# An antibody Fv against the cysteine loop of a TusA family protein

A cysteine, set in a loop between a phenylalanine and a proline, was the landmark of this site on the target, a sulfurtransferase TusA family protein from Actinomycetes. The binder was an antibody Fv, with its heavy chain (HC) and light chain (LC) each numbered sequentially. All structures were predicted, and every effect on binding was computed from them rather than measured.

Target: MADVVIDCLGEFCPMPVIKLNKAVEKAAPGTTIEILSDDEGSKVDIPVWCRMRGQELVSQEARDGGWAFVVKVA

Starting design: VH: EVQLVESGGGLVQPGGSLRLSCAASGFTFINDWMSWVRQAPGKGLEWVASIYPPRQTSDYADSVKGRFTISADTSKNTAYLQMNSLRAEDTAVYYCARLDVDDEALDLWGQGTLVTVSS VL: DIQMTQSPSSLSASVGDRVTITCRASQDIDDFLAWYQQKPGKAPKLLIYSADKLQSGVPSRFSGSGSGTDFTLTISSLQPEDFATYYCQQYDSQRFTFGQGTKVEIK

Structure prediction before any mutation:
Amino acid sequence: MADVVIDCLGEFCPMPVIKLNKAVEKAAPGTTIEILSDDEGSKVDIPVWCRMRGQELVSQEARDGGWAFVVKVA
Amino acid sequence: EVQLVESGGGLVQPGGSLRLSCAASGFTFINDWMSWVRQAPGKGLEWVASIYPPRQTSDYADSVKGRFTISADTSKNTAYLQMNSLRAEDTAVYYCARLDVDDEALDLWGQGTLVTVSS
Amino acid sequence: DIQMTQSPSSLSASVGDRVTITCRASQDIDDFLAWYQQKPGKAPKLLIYSADKLQSGVPSRFSGSGSGTDFTLTISSLQPEDFATYYCQQYDSQRFTFGQGTKVEIK
């Protein structure tokens, strides 16, 4: 249901955060971005990044092979 | 003014060890990735290792994995590269560089420190 | 790992010439591509990120283009201070890789 999907399965730090930041910079406020990651560090990095950059982390759900994070662009 | 300053380079025999430091000033390690990139004399650039200091998560080029360890001490605002089992092919100028997520690429580089591995 | 191939390895050009350097990735890297300038004895300097975005403080005669596997750095009117070696670098993977470099000599 997200407007944008970023597939970061198989990628490690710092790549999910870099790709999330790039997508957020390209997007209009209110856009929802789903980022998929199987890197254990993303469970810390993505929420931390959202807090530091003032972005809303809408959800974080376990999925087969990793996690799905949904971010709403501020 | 923001800058990175490398230190710790020198002459070392094959099989020896050396520890490089990369001191940051004008900014603190908050949400920056730090990398080491080396350049053998007359050659191109080769990425060596990166670290995300808040979580201490790191990755290495295959050529150095198992021999080099990257680390960061946020209280000293410094990144390190511990180099063990050095070989002649490790001879290079070693640069540290910062990756700021906003710039996406290595936007700040130090001046480099020369490591020479020779008998 | 993703291989980056630059062309040409070197070139000579006159002040005022349009210079084009190409970089090819061994796989699709979207637009996660940077260009660096390095002068003798100095550290590399970031010129372009995201394939086509100019870093702050870099003269507008530099531009980048491309996506996927084929990328180009252009200097629209070569200046004497542009004598340097240029490197492309992919960051689609955390295992960064650089092209072999292109040396630009000014006649």

On the target, C13 and its neighbors F12 and P14 led into a helix bearing M15, I18 and the lysines K19, K22 and K26. Another helical stretch presented G41, V44, D45 and R53. The starting design, which served as the first running best, met C13 and D45 with its HC and the lysines mainly with its LC.

## The flanks: target K19 and D45

Following D to E at LC position 92, the target was predicted to be bound about as well as by the running best. Like aspartate, this CDR-L3 glutamate formed a salt bridge and a backbone hydrogen bond with target K19 while lying near the like-charged E11. The longer acid offered nothing new and was not kept.

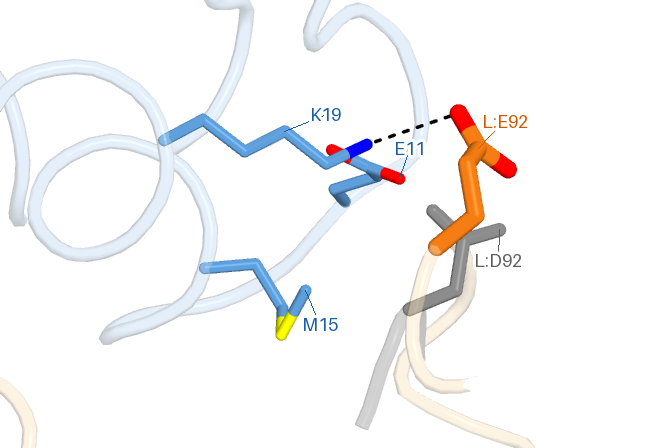
D to E at LC position 92, with the old side chain gray, the new one orange, and target E11, M15 and K19 blue. Here and below, any dashes link polar atoms that lie close in one sampled model; the description keeps to bonds found in a majority of the models.

Swapped into the running best, R to N at HC position 55 did not appreciably alter predicted binding. The CDR-H2 arginine had rested against target G41, V44 and D45 and formed a salt bridge with D45. Asparagine made only a hydrogen bond to D45, suggesting that positive charge was dispensable here. Arginine stayed.

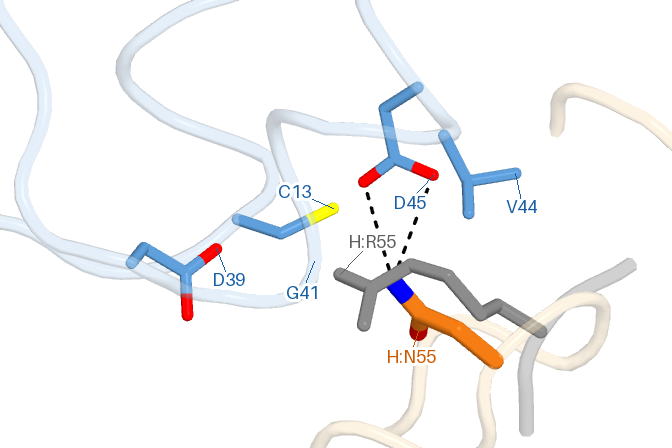
R to N at HC position 55, with target G41, V44 and D45.

In this binder, D to M at LC position 92 left modelled binding essentially unchanged. Methionine kept the backbone hydrogen bond to target K19 but shed both the salt bridge and the repulsion from E11, effects that may have cancelled. Aspartate was retained.

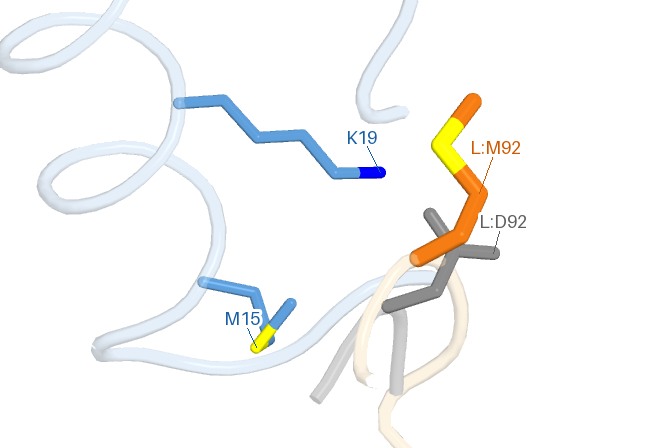
D to M at LC position 92, with target M15 and K19.

## The light-chain loops and their HC neighbors

The mutant with Q to Y at LC position 94 was predicted to be affinity-lowering. Glutamine had fitted against target F12 and M15, whereas the tyrosine mutant could not be placed reliably. A rigid ring may have been too bulky there.

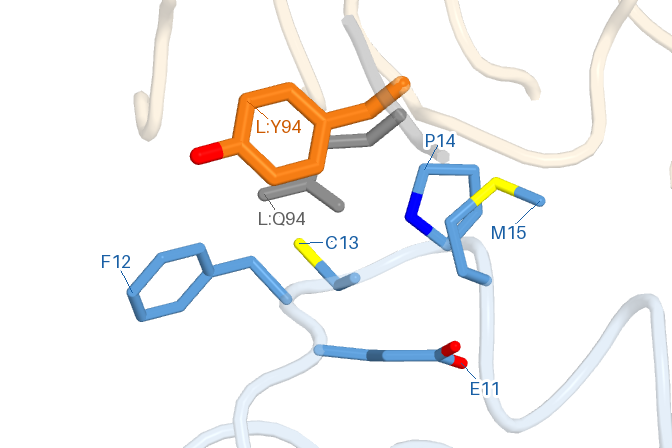
Q to Y at LC position 94, with target F12 and M15.

For L to V at HC position 99, with LC substitutions D to T at position 31, F to I at position 32 and D to Q at position 92, the predicted outcome was a large loss of affinity. The original HC residue had touched target I18, and the LC residues had engaged K19, K22 and K26. No dependable complex emerged. Stripping acids and a ring from the lysine patch was a plausible cause, though no substitution was isolated.

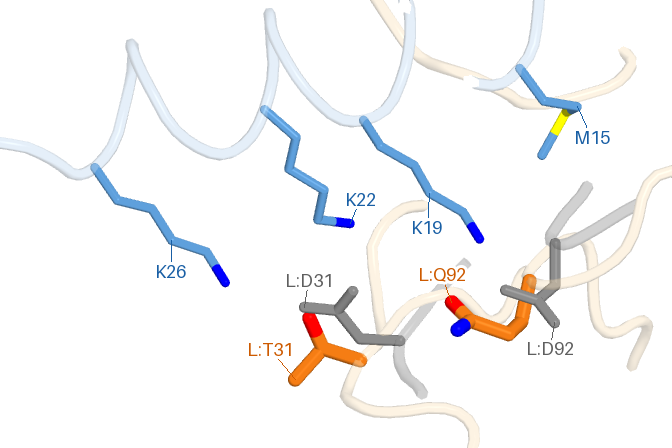
D to Q at LC position 92 and D to T at LC position 31, with target K19, K22 and K26.

The computed outcome of R to W at HC position 55 with F to Y at LC position 32 was an improvement in target engagement. Tryptophan covered target G41, V44 and D45, with a hydrogen bond to D45 replacing the salt bridge. A broad ring can lie close over a glycine, which has no side chain. Tyrosine, like phenylalanine, lay against K19 and K22. Neither could take sole credit, and both entered the running best.

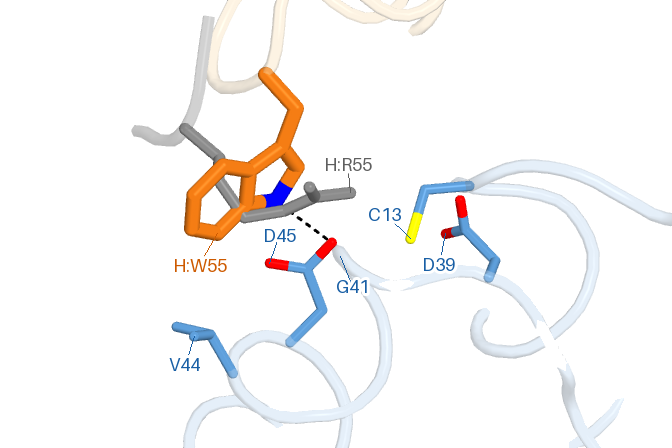
R to W at HC position 55, with target G41, V44 and D45.

Following Y to R at LC position 32, the target was expected to be bound worse than by the running best. The CDR-L1 ring had leaned on target K19 and K22, and with arginine the pose became uncertain. A cation among lysines was probably repelled.

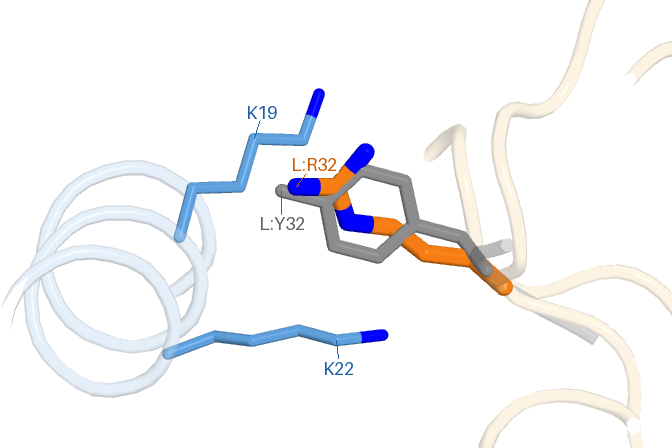
Y to R at LC position 32, with target K19 and K22.

## The cysteine loop

Swapped into the running best, the HC substitutions Y to L at position 52, S to M at position 58, D to E at position 59 and L to I at position 99 severely impaired predicted binding. HC Y52 had contacted target C13, P14 and D45, while HC D59 touched F12, HC S58 grazed it and HC L99 met I18. The mutant had no trustworthy pose, so the missing ring was only one suspect.

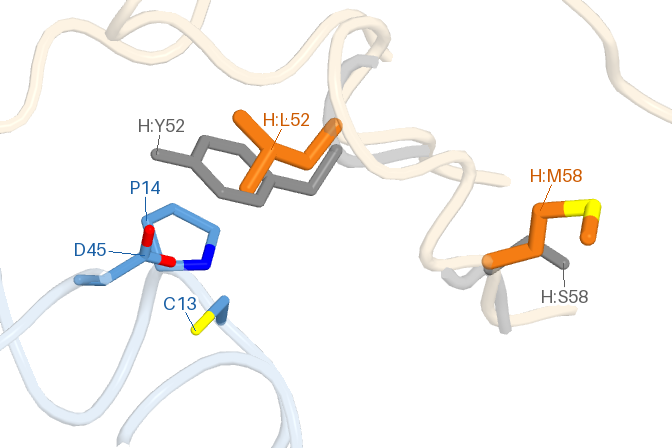
Y to L at HC position 52 and S to M at HC position 58, laid onto the earlier pose, with target C13, P14 and D45.

In this binder, Q to Y at LC position 94 sharply reduced modelled binding. Glutamine now touched only target M15, yet tyrosine again left the complex unresolved, strengthening the inference that the ring did not fit.

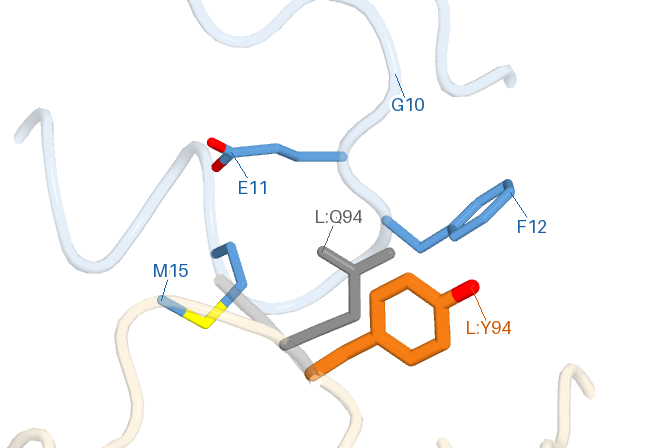
Q to Y at LC position 94, with target G10, E11, F12 and M15.

The mutant pairing Y to F at HC position 52 with S to R at LC position 50 was computed to be affinity-lowering. Phenylalanine kept target C13 and D45 but lost P14. Serine had hydrogen-bonded to target K22, whereas arginine pressed a like charge against it while forming a salt bridge with E25. Either substitution could have been responsible.

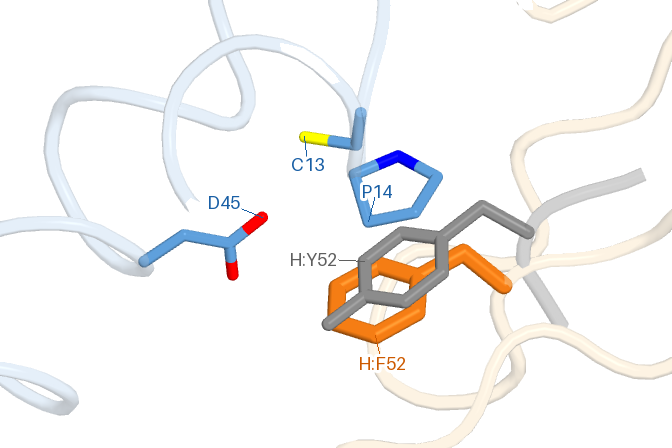
Y to F at HC position 52, with target C13, P14 and D45.

For W to L at HC position 33, the predicted outcome was a large gain of affinity. This CDR-H1 tryptophan had touched target F12, C13 and P14, and leucine kept F12 and P14. Around it, HC Y52 and T57 reached F12 and HC W55 reached C13, although HC L99 lost I18. The smaller side chain probably let CDR-H2 close in on the loop. This mutant became the running best.

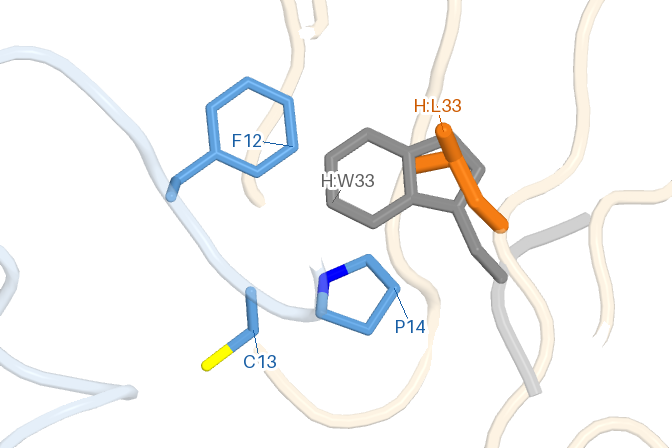
W to L at HC position 33, with target F12, C13 and P14.

## CDR-H3 and the surrounding rim

The modelled outcome of V to D at HC position 101 with E to D at HC position 104 was no real change in engagement. HC D101 only brushed target P14 and I18, where valine had nestled, and HC D104 lost glutamate's contact with I18 and salt bridge to K22. Neighboring HC D103 took over both roles, apparently compensating. The pair was set aside.

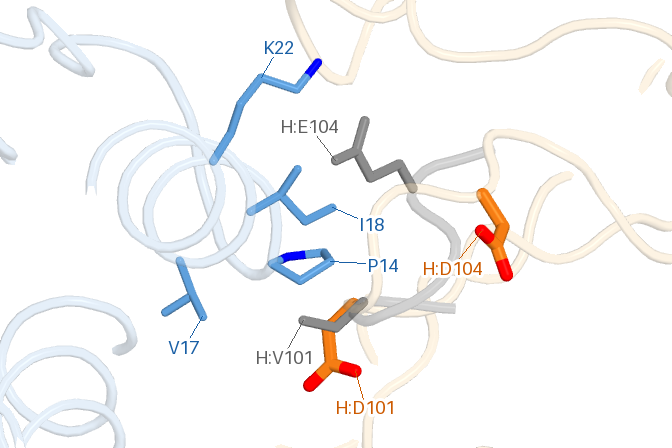
V to D at HC position 101 and E to D at HC position 104, with target P14, I18 and K22.

Following Y to R at HC position 52 and D to L at HC position 102, the target was predicted to be bound far worse than by the running best. Arginine kept target F12 and C13 and gained a salt bridge to D45, but lost P14, while HC W55 lost C13 and its hydrogen bond to D45. Leucine gave up aspartate's salt bridge to target R53. The new charge pair seemed poor compensation.

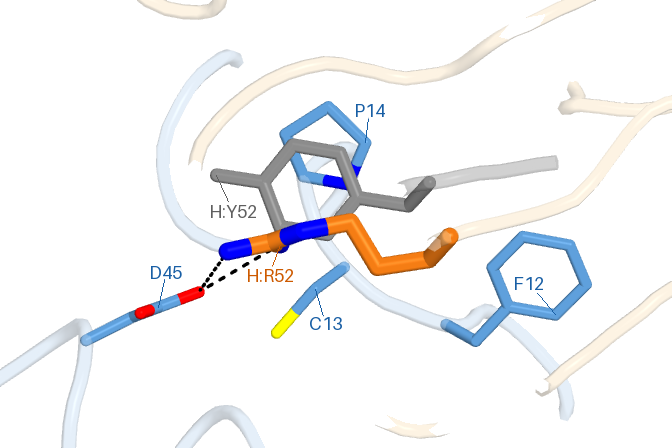
Y to R at HC position 52, with target F12, C13, P14 and D45.

Swapped into the running best, Y to D at LC position 91 made little difference to expected binding. Both side chains merely skimmed target M15, which probably explained the tolerance. The running best stood.

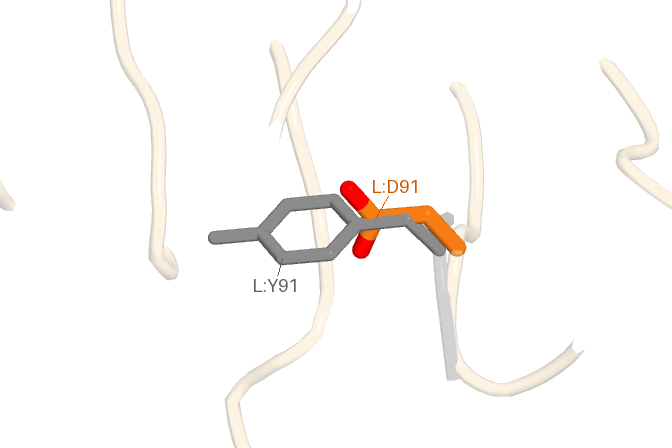
Y to D at LC position 91, with no target residue close enough to be drawn.

In this binder, S to A at HC position 58, E to M at HC position 104, D to P at LC position 92 and Q to Y at LC position 94 together greatly reduced predicted binding. The serine had been marginal, but the acids had paired with target K22 and K19, and the glutamine had touched E11, F12 and M15 and hydrogen-bonded to the G10 backbone. No credible pose was found, as in the earlier LC Y94 mutants, though the other substitutions may have contributed.

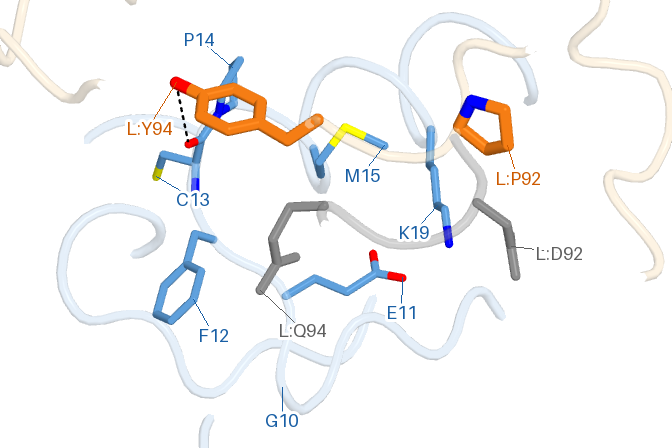
Q to Y at LC position 94 and D to P at LC position 92, with target G10, F12, M15 and K19.

The mutant combining V to I at HC position 101 with LC substitutions D to E at position 30, Y to F at position 32 and S to N at position 50 was modelled as affinity-lowering. Isoleucine kept target P14 and traded I18 for V17, and glutamate lost a faint contact with K26. Phenylalanine still lay against K19 and K22, and asparagine still hydrogen-bonded to K22. These small differences did not clearly explain the loss.

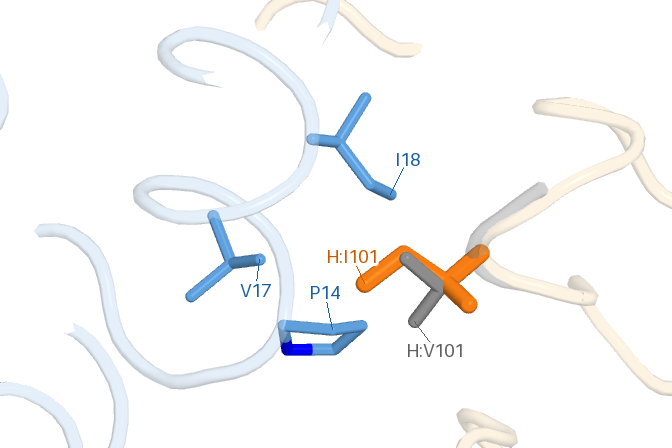
V to I at HC position 101, with target P14, V17 and I18.

For the HC substitutions P to K at position 54, V to D at position 101 and E to D at position 104, plus Y to D at LC position 91, the predicted outcome was a gain of affinity. Lysine formed a salt bridge with target D45, where proline had made no lasting contact. HC D104 this time preserved the contacts with I18 and K22, while HC D101 and LC D91 only grazed the target. The aspartates had been neutral earlier, which pointed toward the lysine, although it was never tested alone. All four were carried forward.

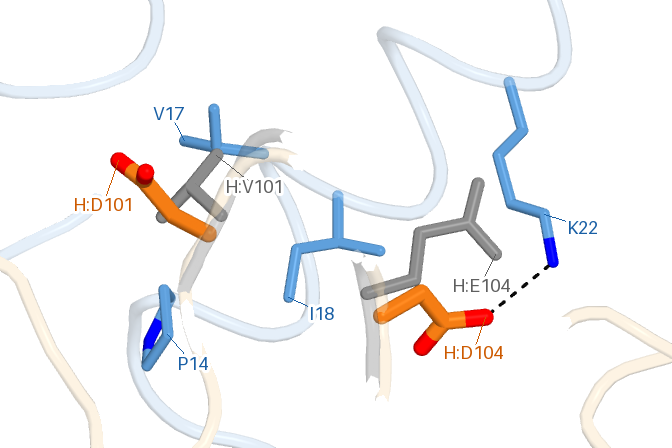
E to D at HC position 104 and V to D at HC position 101, with target P14, I18 and K22.

The computed outcome of D to P at LC position 92 with S to N at LC position 93 was a large loss of engagement. The binder shifted, so proline met target P14 and I18 instead of bonding to K19, and asparagine grazed D45 where serine had touched E11. HC Y52 lost F12 and P14, and HC K54 lost its salt bridge. Proline constrains the backbone and may have reshaped CDR-L3.

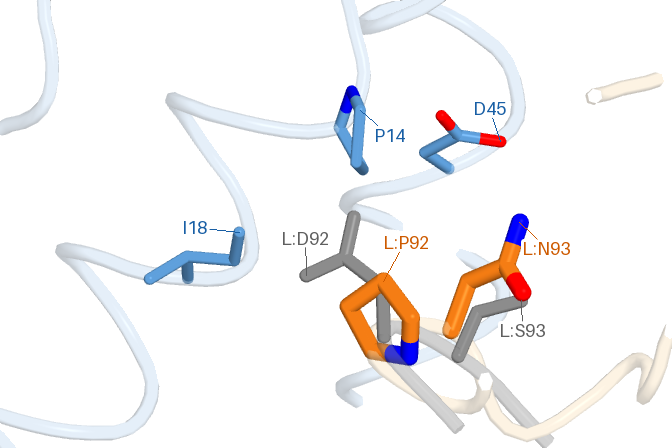
D to P at LC position 92 and S to N at LC position 93, with the old binder laid onto the new pose, beside target P14, I18 and D45.

## The interface as a whole

The best design overall carried HC L33, K54, W55, D101 and D104 with LC Y32 and D91. Its interface was modelled confidently, and its predicted binding was far better than the starting design's.

Final design: VH: EVQLVESGGGLVQPGGSLRLSCAASGFTFINDLMSWVRQAPGKGLEWVASIYPKWQTSDYADSVKGRFTISADTSKNTAYLQMNSLRAEDTAVYYCARLDDDDDALDLWGQGTLVTVSS VL: DIQMTQSPSSLSASVGDRVTITCRASQDIDDYLAWYQQKPGKAPKLLIYSADKLQSGVPSRFSGSGSGTDFTLTISSLQPEDFATYYCQQDDSQRFTFGQGTKVEIK

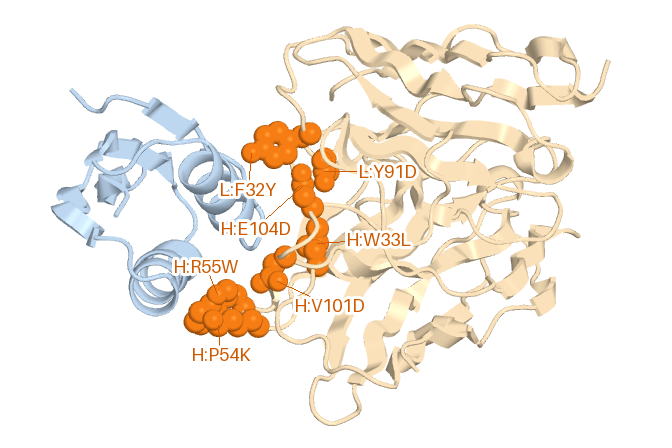
The final complex, with the target pale blue, the binder pale orange, and side chains that differ from the start as orange spheres.

Around target F12, C13 and P14, the predictions favored a snug, largely hydrophobic fit: leucine rather than tryptophan at HC position 33, tyrosine at HC position 52 and glutamine at LC position 94. Near target D45, they favored tryptophan at HC position 55 and lysine at HC position 54, each introduced alongside other substitutions. The basic residues of the target were best met by acids, with LC D31, LC D92 and HC D104 facing the lysines and HC D102 facing R53, plus an aromatic ring at LC position 32 across K19 and K22.

The predictions disfavored tyrosine at LC position 94 and arginine at LC position 32. Less certainly, because the evidence came from combined mutants, they argued against replacing HC Y52, placing arginine at LC position 50, or putting proline at LC position 92, a site that tolerated glutamate and methionine.